Q: A tryptophan sits in a loop of the target, a DUF59 domain-containing protein from Acetobacteraceae, within the site chosen for a nanobody.

The target sequence is MTDKNTEAFHENVESDKPVLENNDQSSKEIGLPDQDDVIAAISTVYDPEIPVNVYELGLIYTIDLHDDGRVEIEMSLTAPNCPSAQELPEMIRLAVLAAPKVSSVEVRIVWDPPWDMSRMSDDARLALNLF

The starting nanobody is QVKLQESGGGLVQPGGSLRLSCASSVPLSSFYFMGWYRQAPGKQRELVAGILGRYTLTYADSVKGRFTISRDDAKNTVFLQMNSLTTEDTAVYYCNAATIEGGVRTEYWGQGTQVTVSS

Folding the sequences together gives this model.
Amino acid sequence: MTDKNTEAFHENVESDKPVLENNDQSSKEIGLPDQDDVIAAISTVYDPEIPVNVYELGLIYTIDLHDDGRVEIEMSLTAPNCPSAQELPEMIRLAVLAAPKVSSVEVRIVWDPPWDMSRMSDDARLALNLF
Amino acid sequence: QVKLQESGGGLVQPGGSLRLSCASSVPLSSFYFMGWYRQAPGKQRELVAGILGRYTLTYADSVKGRFTISRDDAKNTVFLQMNSLTTEDTAVYYCNAATIEGGVRTEYWGQGTQVTVSS
């Protein structure tokens, strides 16, 4: 019978417009996410050392979208020994969690197949002048 | 002005080793990419080995397991250790580095160093 509700802290933007409906900031509609919206969210996350977003870098191996708003992502890293790159899964999780209709996100690192530069998009390779 | 200077090329017998060096006039952290290309007579220039950022290494399939790229930031120098050399490795080897700022890419090239593998 106990629901915890943290919406007492909702302050509206340029002005707080707290003509508040029941203090619920979770007015987000939940459902089957649009793949383009999820990809756009992923594309806001950049590798800490390579000036390419993680989607164009080819780090995202699978994206599974579900009717209940669950998103499951398998990804790899460009270098397993890079300390900064170990933060990428959480950054991606948070970015995708903010996308429309998403209720939860799981990001898993896989090492097989290993990432290599052939996985970069053509646009990323041209921008980096690696061919 | 950024300058890249290669050294360490030469003549070596098959199965031998060489270590190439590329000294940069600026800190290596200035580049998002540093690496080695090579060009054999009559062939197109090809990427041999590279470092994206500090940790992401890439190698051409033909050199995996034989060549090792590394960097020494204190010396502003990138190295290519070449082991188990074959005649197919004969080429001019070029150091390459790149910056990107505001979407504008700039490349820097050394003058090249000859590696000749022959018996």

How do they meet?

A: All structures and binding effects here are predictions, not measurements. Numbering is sequential along each chain, not an antibody scheme. The binder's CDR2 lies against the target's Glu49, Ile50, Thr78 and that tryptophan, Trp115, while CDR1 and CDR3 reach Pro51 and Ala127 to Leu130. Each step alters the parent, the best binder so far, which only an improvement replaces.

Q: Could Gly53 to Arg with Ile100 to Leu cost the binder some grip?

A: Yes, the predicted grip loosens. Gly53 grazes the target's Glu49 and Ile50, and Ile100 rests on its Pro51. The variant has no reliable pose, and either substitution could be responsible.

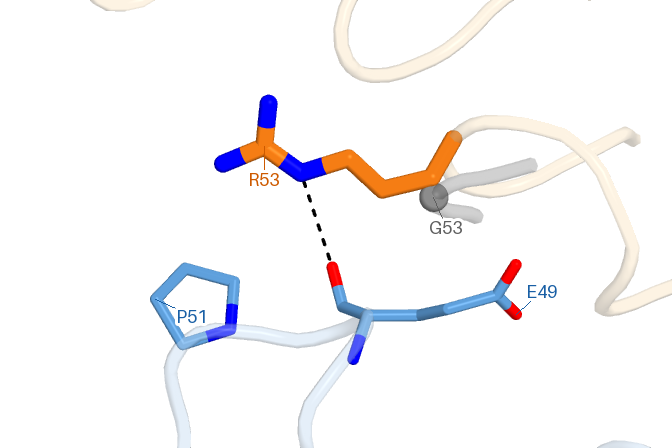
Gly53 to Arg near Glu49 and Pro51, with the old side chain gray, the new orange and target residues blue. Throughout, dashed lines are the polar contacts of just the one model drawn; the text follows the consensus of the predictions, so the two can differ.

Q: Is Tyr32 to Met with Leu52 to Asn bad news?

A: Yes, predicted binding worsens. Tyr32 packs against the target's Pro51 and Leu128 and hydrogen-bonds to the latter's backbone; Leu52 covers its Ile50 and Leu130. No clear pose emerges, perhaps because methionine lacks the hydroxyl and asparagine suits greasy neighbors poorly.

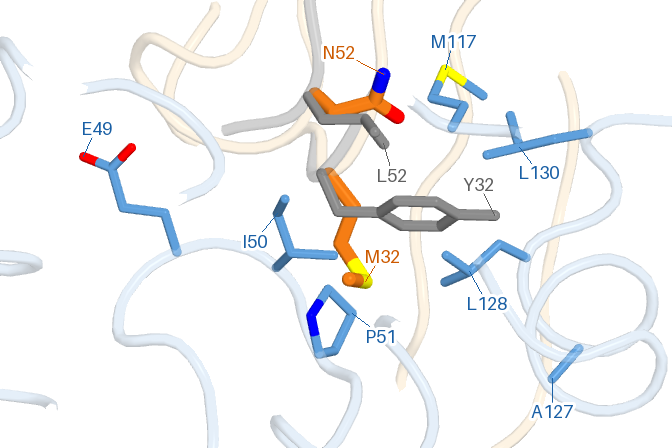
Tyr32 to Met and Leu52 to Asn, overlaid near Ile50, Pro51 and Leu128.

Q: Is Leu28 to Ile with Glu107 to Gln neutral?

A: No, it is predicted to be beneficial, and both carry forward. Position 28 makes no lasting contact either way. Position 107 trades a hydrogen bond with the target's Asn129 for packing, and the binder's Arg105 leaves Asn129. These contacts don't explain the gain.

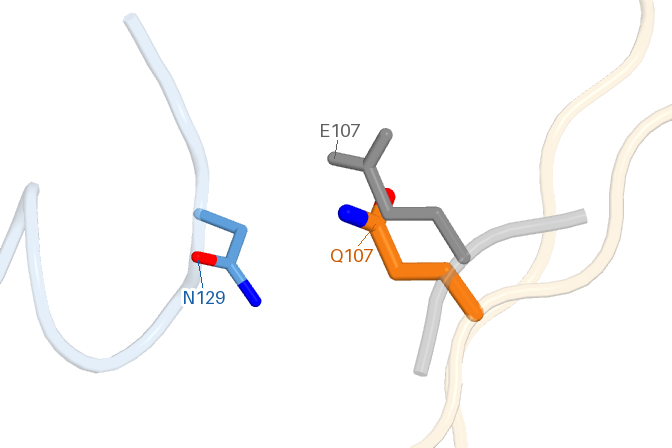
Glu107 to Gln beside Asn129.

Q: Is Ile100 to Lys an improvement?

A: No, predicted binding declines, and the pose becomes uncertain. A flexible, charged lysine probably covers the target's nonpolar Pro51 less well than isoleucine.

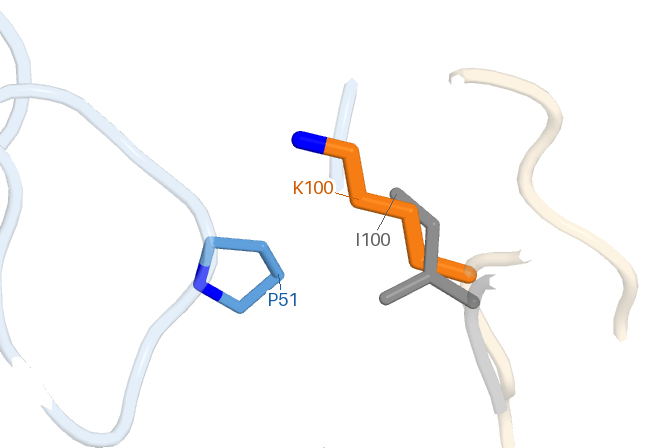
Ile100 to Lys beside Pro51.

Q: Could Leu52 to Met with Tyr55 to Asn loosen the grip?

A: Yes, the modelled grip loosens greatly. The parent's Leu52 touches the target's Ile50, Met117 and Leu130, and Tyr55 lies against its Glu49, Cys82 and Pro83. Losing that fitted shape or broad ring may be why no dependable pose remains.

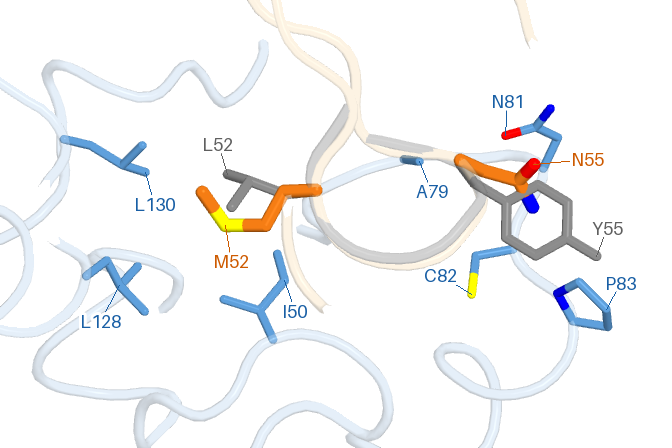
Leu52 to Met and Tyr55 to Asn, overlaid near Ile50, Cys82 and Pro83.

Q: Is Tyr55 to His with Arg105 to Thr bad news?

A: No, the prediction is good news, and both stay. His55 gives up packing on the target's Cys82 and Pro83 but hydrogen-bonds to its Glu49, a natural partner for an imidazole ring. Position 105 moves from the target's Ala127 to Leu128, and Gln107 bonds to the backbone of its Asn129. The substitutions' separate contributions are unknown.

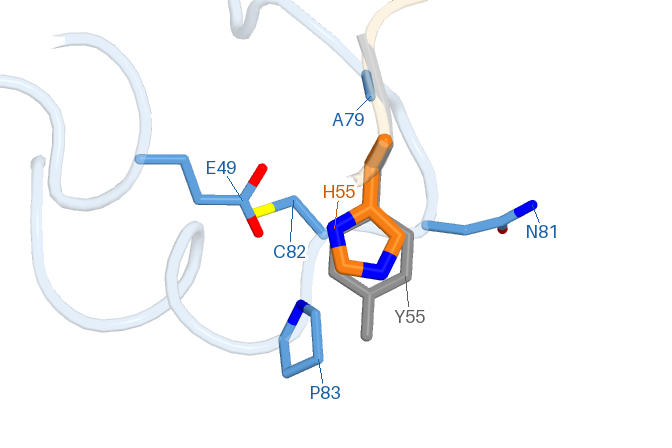
Tyr55 to His beside Glu49, Cys82 and Pro83.

Q: Is Gly53 to Ala with Thr105 to His neutral?

A: No, it is predicted to be very detrimental, with no settled pose. Alanine may crowd the approach to the target's Glu49 and Ile50, or histidine may fit poorly where threonine meets its Leu128.

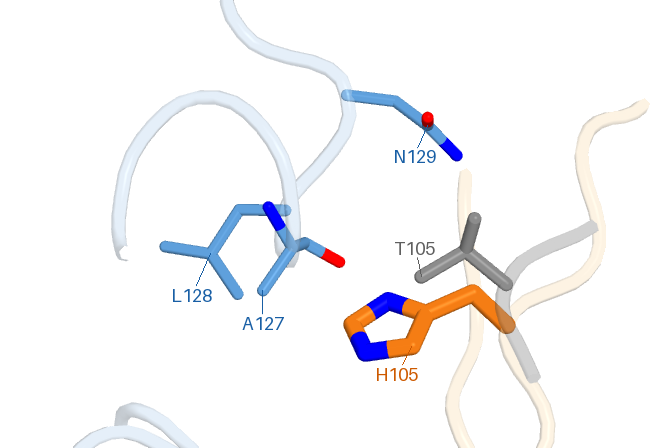
Thr105 to His near Ala127, Leu128 and Asn129.

Q: Does Tyr32 to Asn with Gly53 to His improve on the parent?

A: No, predicted binding falls sharply, leaving the pose unresolved. Asparagine probably cannot span the target's Pro51 and Leu128 as tyrosine does, and histidine adds bulk near its Glu49.

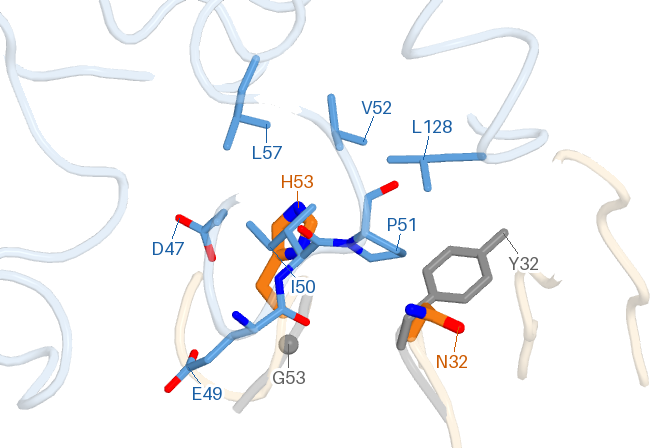
Tyr32 to Asn and Gly53 to His, overlaid near Glu49, Pro51 and Leu128.

Q: Could Thr58 to Ile cost some grip?

A: No, the predicted grip tightens greatly, making this the new parent. Threonine touches only the target's Met117, whereas isoleucine also reaches Trp115 and Leu130. Replacing a hydroxyl with hydrocarbon seems to fill out this hydrophobic patch. The binder's Leu47, Leu52 and Thr56 also gain packing, on Met117, Leu130 and Ile50 respectively, though Gln107 loses its hydrogen bond.

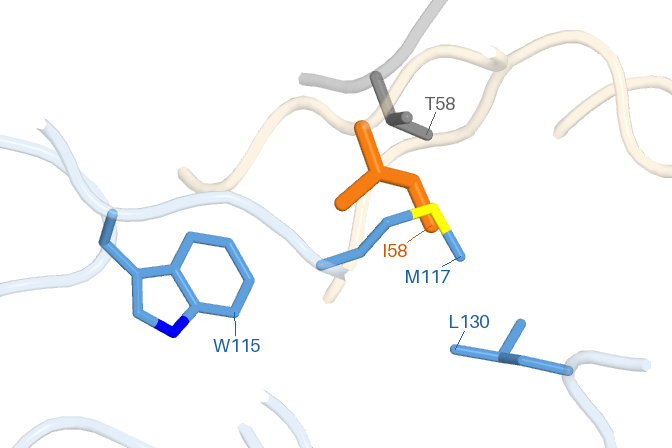
Thr58 to Ile beside Trp115, Met117 and Leu130.

Q: Is Tyr32 to His bad news?

A: Yes, predicted binding weakens. Histidine keeps the target's Pro51 but loses both the packing and the hydrogen bond to its Leu128, probably for lack of reach. The binder's Ile100 picks up Leu128 and CDR3's hydrogen bonds rearrange, apparently without compensating.

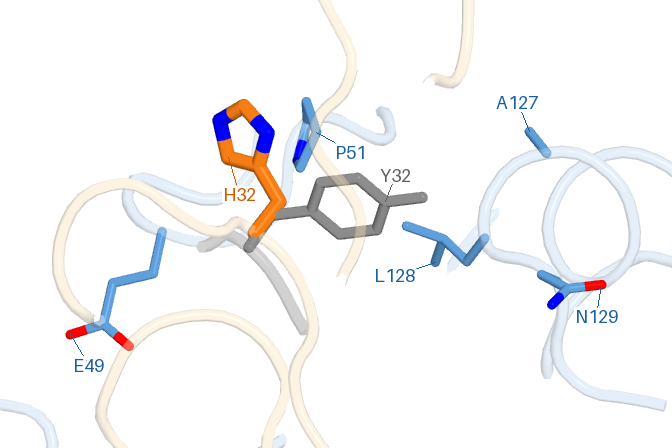
Tyr32 to His near Pro51 and Leu128.

Q: Is Gly53 to Ser with Arg54 to Ile neutral?

A: No, the predicted harm is large, and no trustworthy pose appears. The parent has a backbone hydrogen bond between Arg54 and the target's Glu49, which either substitution might disturb by reshaping CDR2.

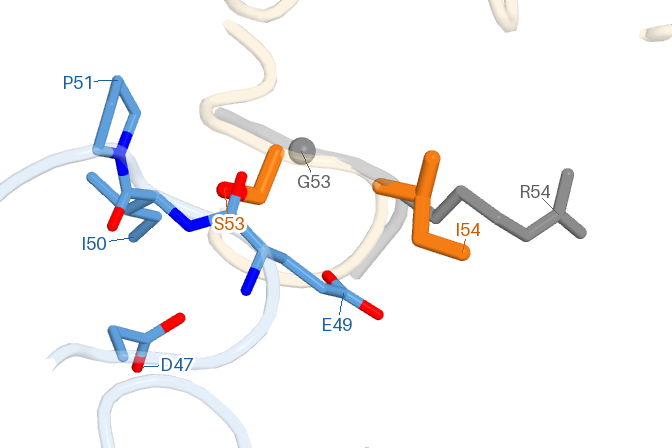
Gly53 to Ser and Arg54 to Ile, overlaid near Asp47 and Glu49.

Q: Is Tyr32 to Glu an improvement?

A: No, it is a predicted setback. Like histidine, glutamate retains the target's Pro51 but not its Leu128, and Thr105 loses a hydrogen bond to its Asn129. Tyrosine's long ring and hydroxyl seem to be what bridges Pro51 and Leu128.

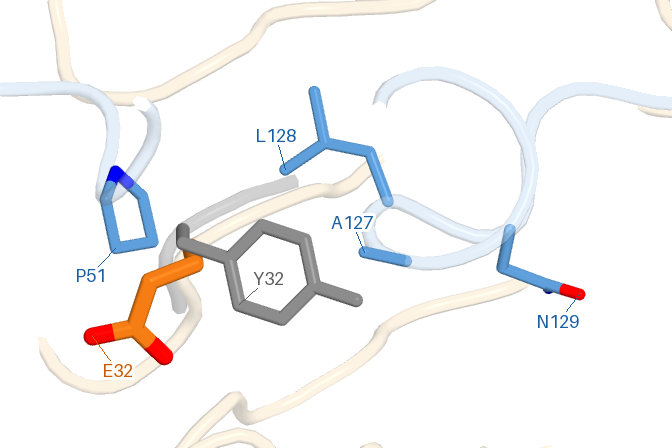
Tyr32 to Glu near Pro51 and Leu128.

Q: Could Gly53 to Arg with Gln107 to Ser loosen the grip?

A: Yes, severely in the prediction, and the pose is indeterminate. Arginine may not fit near the target's Glu49 despite the opposite charge, and serine may fall short of its Asn129, which glutamine touches.

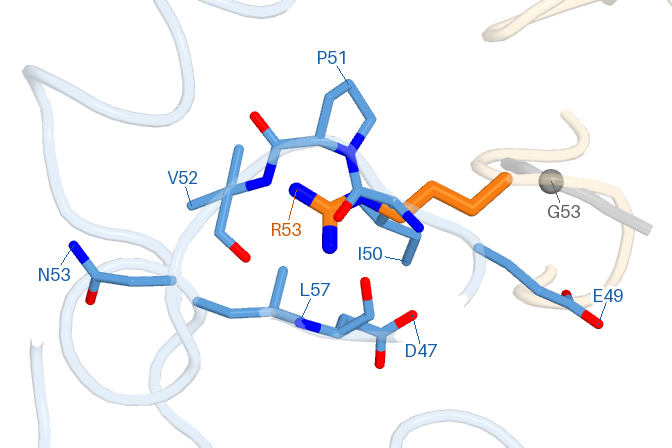
Gly53 to Arg, overlaid near Asp47, Glu49 and Pro51.

Q: Is Tyr32 to Ile with Gly53 to Asp bad news?

A: Yes, very bad for predicted binding, with no convincing pose. Isoleucine lacks the hydroxyl to bond with the target's Leu128, and aspartate would bring negative charge near its Glu49.

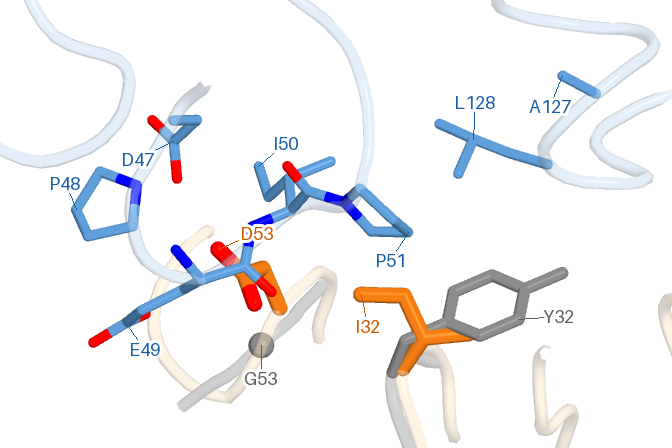
Tyr32 to Ile and Gly53 to Asp, overlaid near Glu49, Pro51 and Leu128.

Q: Is Thr56 to Pro neutral?

A: No, predicted binding suffers badly. Proline touches the target's Glu49, Ile50 and Thr78, but loses threonine's hydrogen bond to Thr78 and its packing against Trp115. The binder's Arg54 also loses its backbone bond to Glu49, suggesting that the rigid ring distorts CDR2.

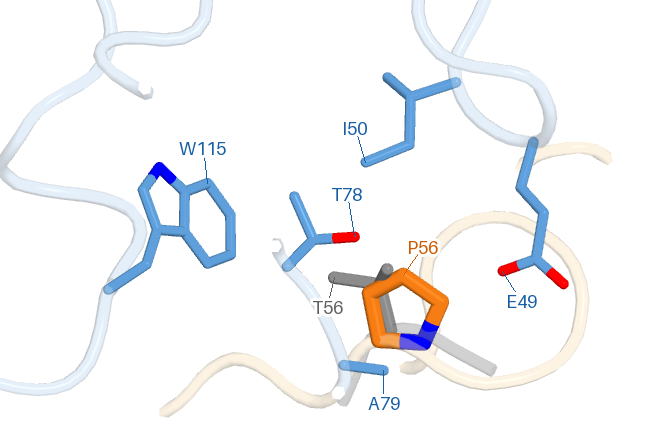
Thr56 to Pro among Ile50, Thr78 and Trp115.

Q: Does Thr105 to Tyr improve on the parent?

A: No, it is a large predicted setback, without a firm pose. Threonine hydrogen-bonds to the target's Asn129. Since flexible arginine sits here in the starting design, a rigid ring may be the problem more than size alone.

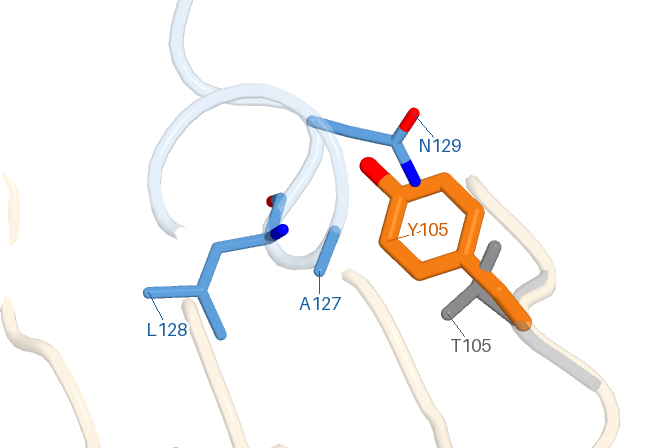
Thr105 to Tyr, overlaid near Ala127, Leu128 and Asn129.

Q: Could Phe33 to Arg with His55 to Tyr cost some grip?

A: Yes, the predicted grip loosens greatly. Arg33 keeps phenylalanine's contact with the target's Leu130 and adds hydrogen bonds to the backbone of Leu128 and Asn129. Tyr55 gains the target's Pro83 but forfeits the bonds to Glu49, while the binder's Leu52 and Ile100 lose Leu130 and Pro51. The new polar contacts apparently don't repay those losses.

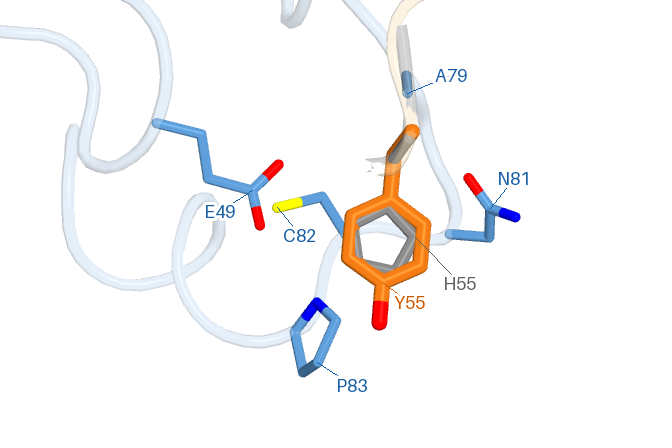
His55 to Tyr beside Glu49, Cys82 and Pro83.

Q: Is Gly53 to Asp with Arg54 to Lys bad news?

A: Yes, predicted binding is far weaker, and the pose is in doubt. Lysine preserves the positive charge, so suspicion falls on aspartate beside the target's Glu49, though neither substitution is isolated.

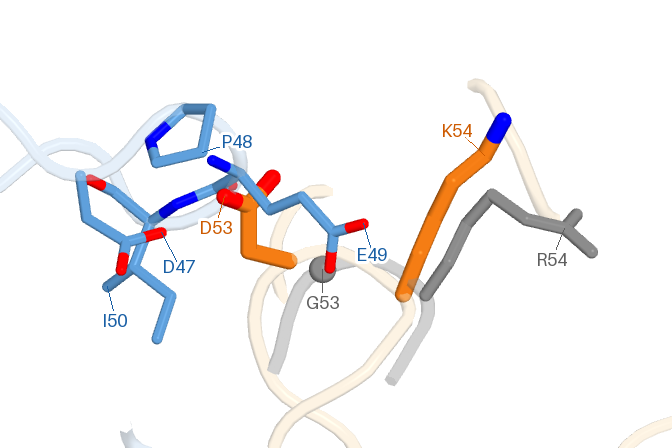
Gly53 to Asp and Arg54 to Lys, overlaid near Asp47 and Glu49.

Q: Which design is best overall?

A: The parent carrying Ile28, His55, Ile58, Thr105 and Gln107. It has a confidently modelled interface and is predicted to bind far better than the start.

Its sequence is QVKLQESGGGLVQPGGSLRLSCASSVPISSFYFMGWYRQAPGKQRELVAGILGRHTLIYADSVKGRFTISRDDAKNTVFLQMNSLTTEDTAVYYCNAATIEGGVTTQYWGQGTQVTVSS

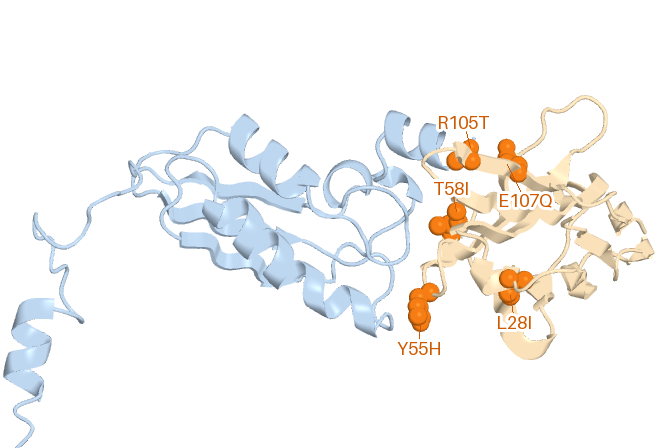
The final complex, target pale blue and binder pale orange, with side chains that differ from the start as orange spheres.

Q: What does this target want from a binder?

A: The predictions favor hydrophobic cover for the target's Ile50, Trp115, Met117 and Leu130, supplied by the binder's Ile58, the clearest single gain, alongside Phe33, Leu47 and Leu52. They favor Tyr32 bridging the target's Pro51 and Leu128, with nonpolar Ile100 also on Pro51.

Around that packing, they favor well-placed polar groups on the binder: His55 and the Arg54 backbone toward Glu49, Thr56 toward Thr78, and Tyr37, Thr105 and Gln107 toward Asn129.

They disfavor shorter side chains at binder position 32, proline at 56, lysine at 100 and tyrosine at 105. Gly53 looks worth keeping, perhaps for its small size or backbone flexibility: every variant replacing it fares worse, although each also carries another substitution.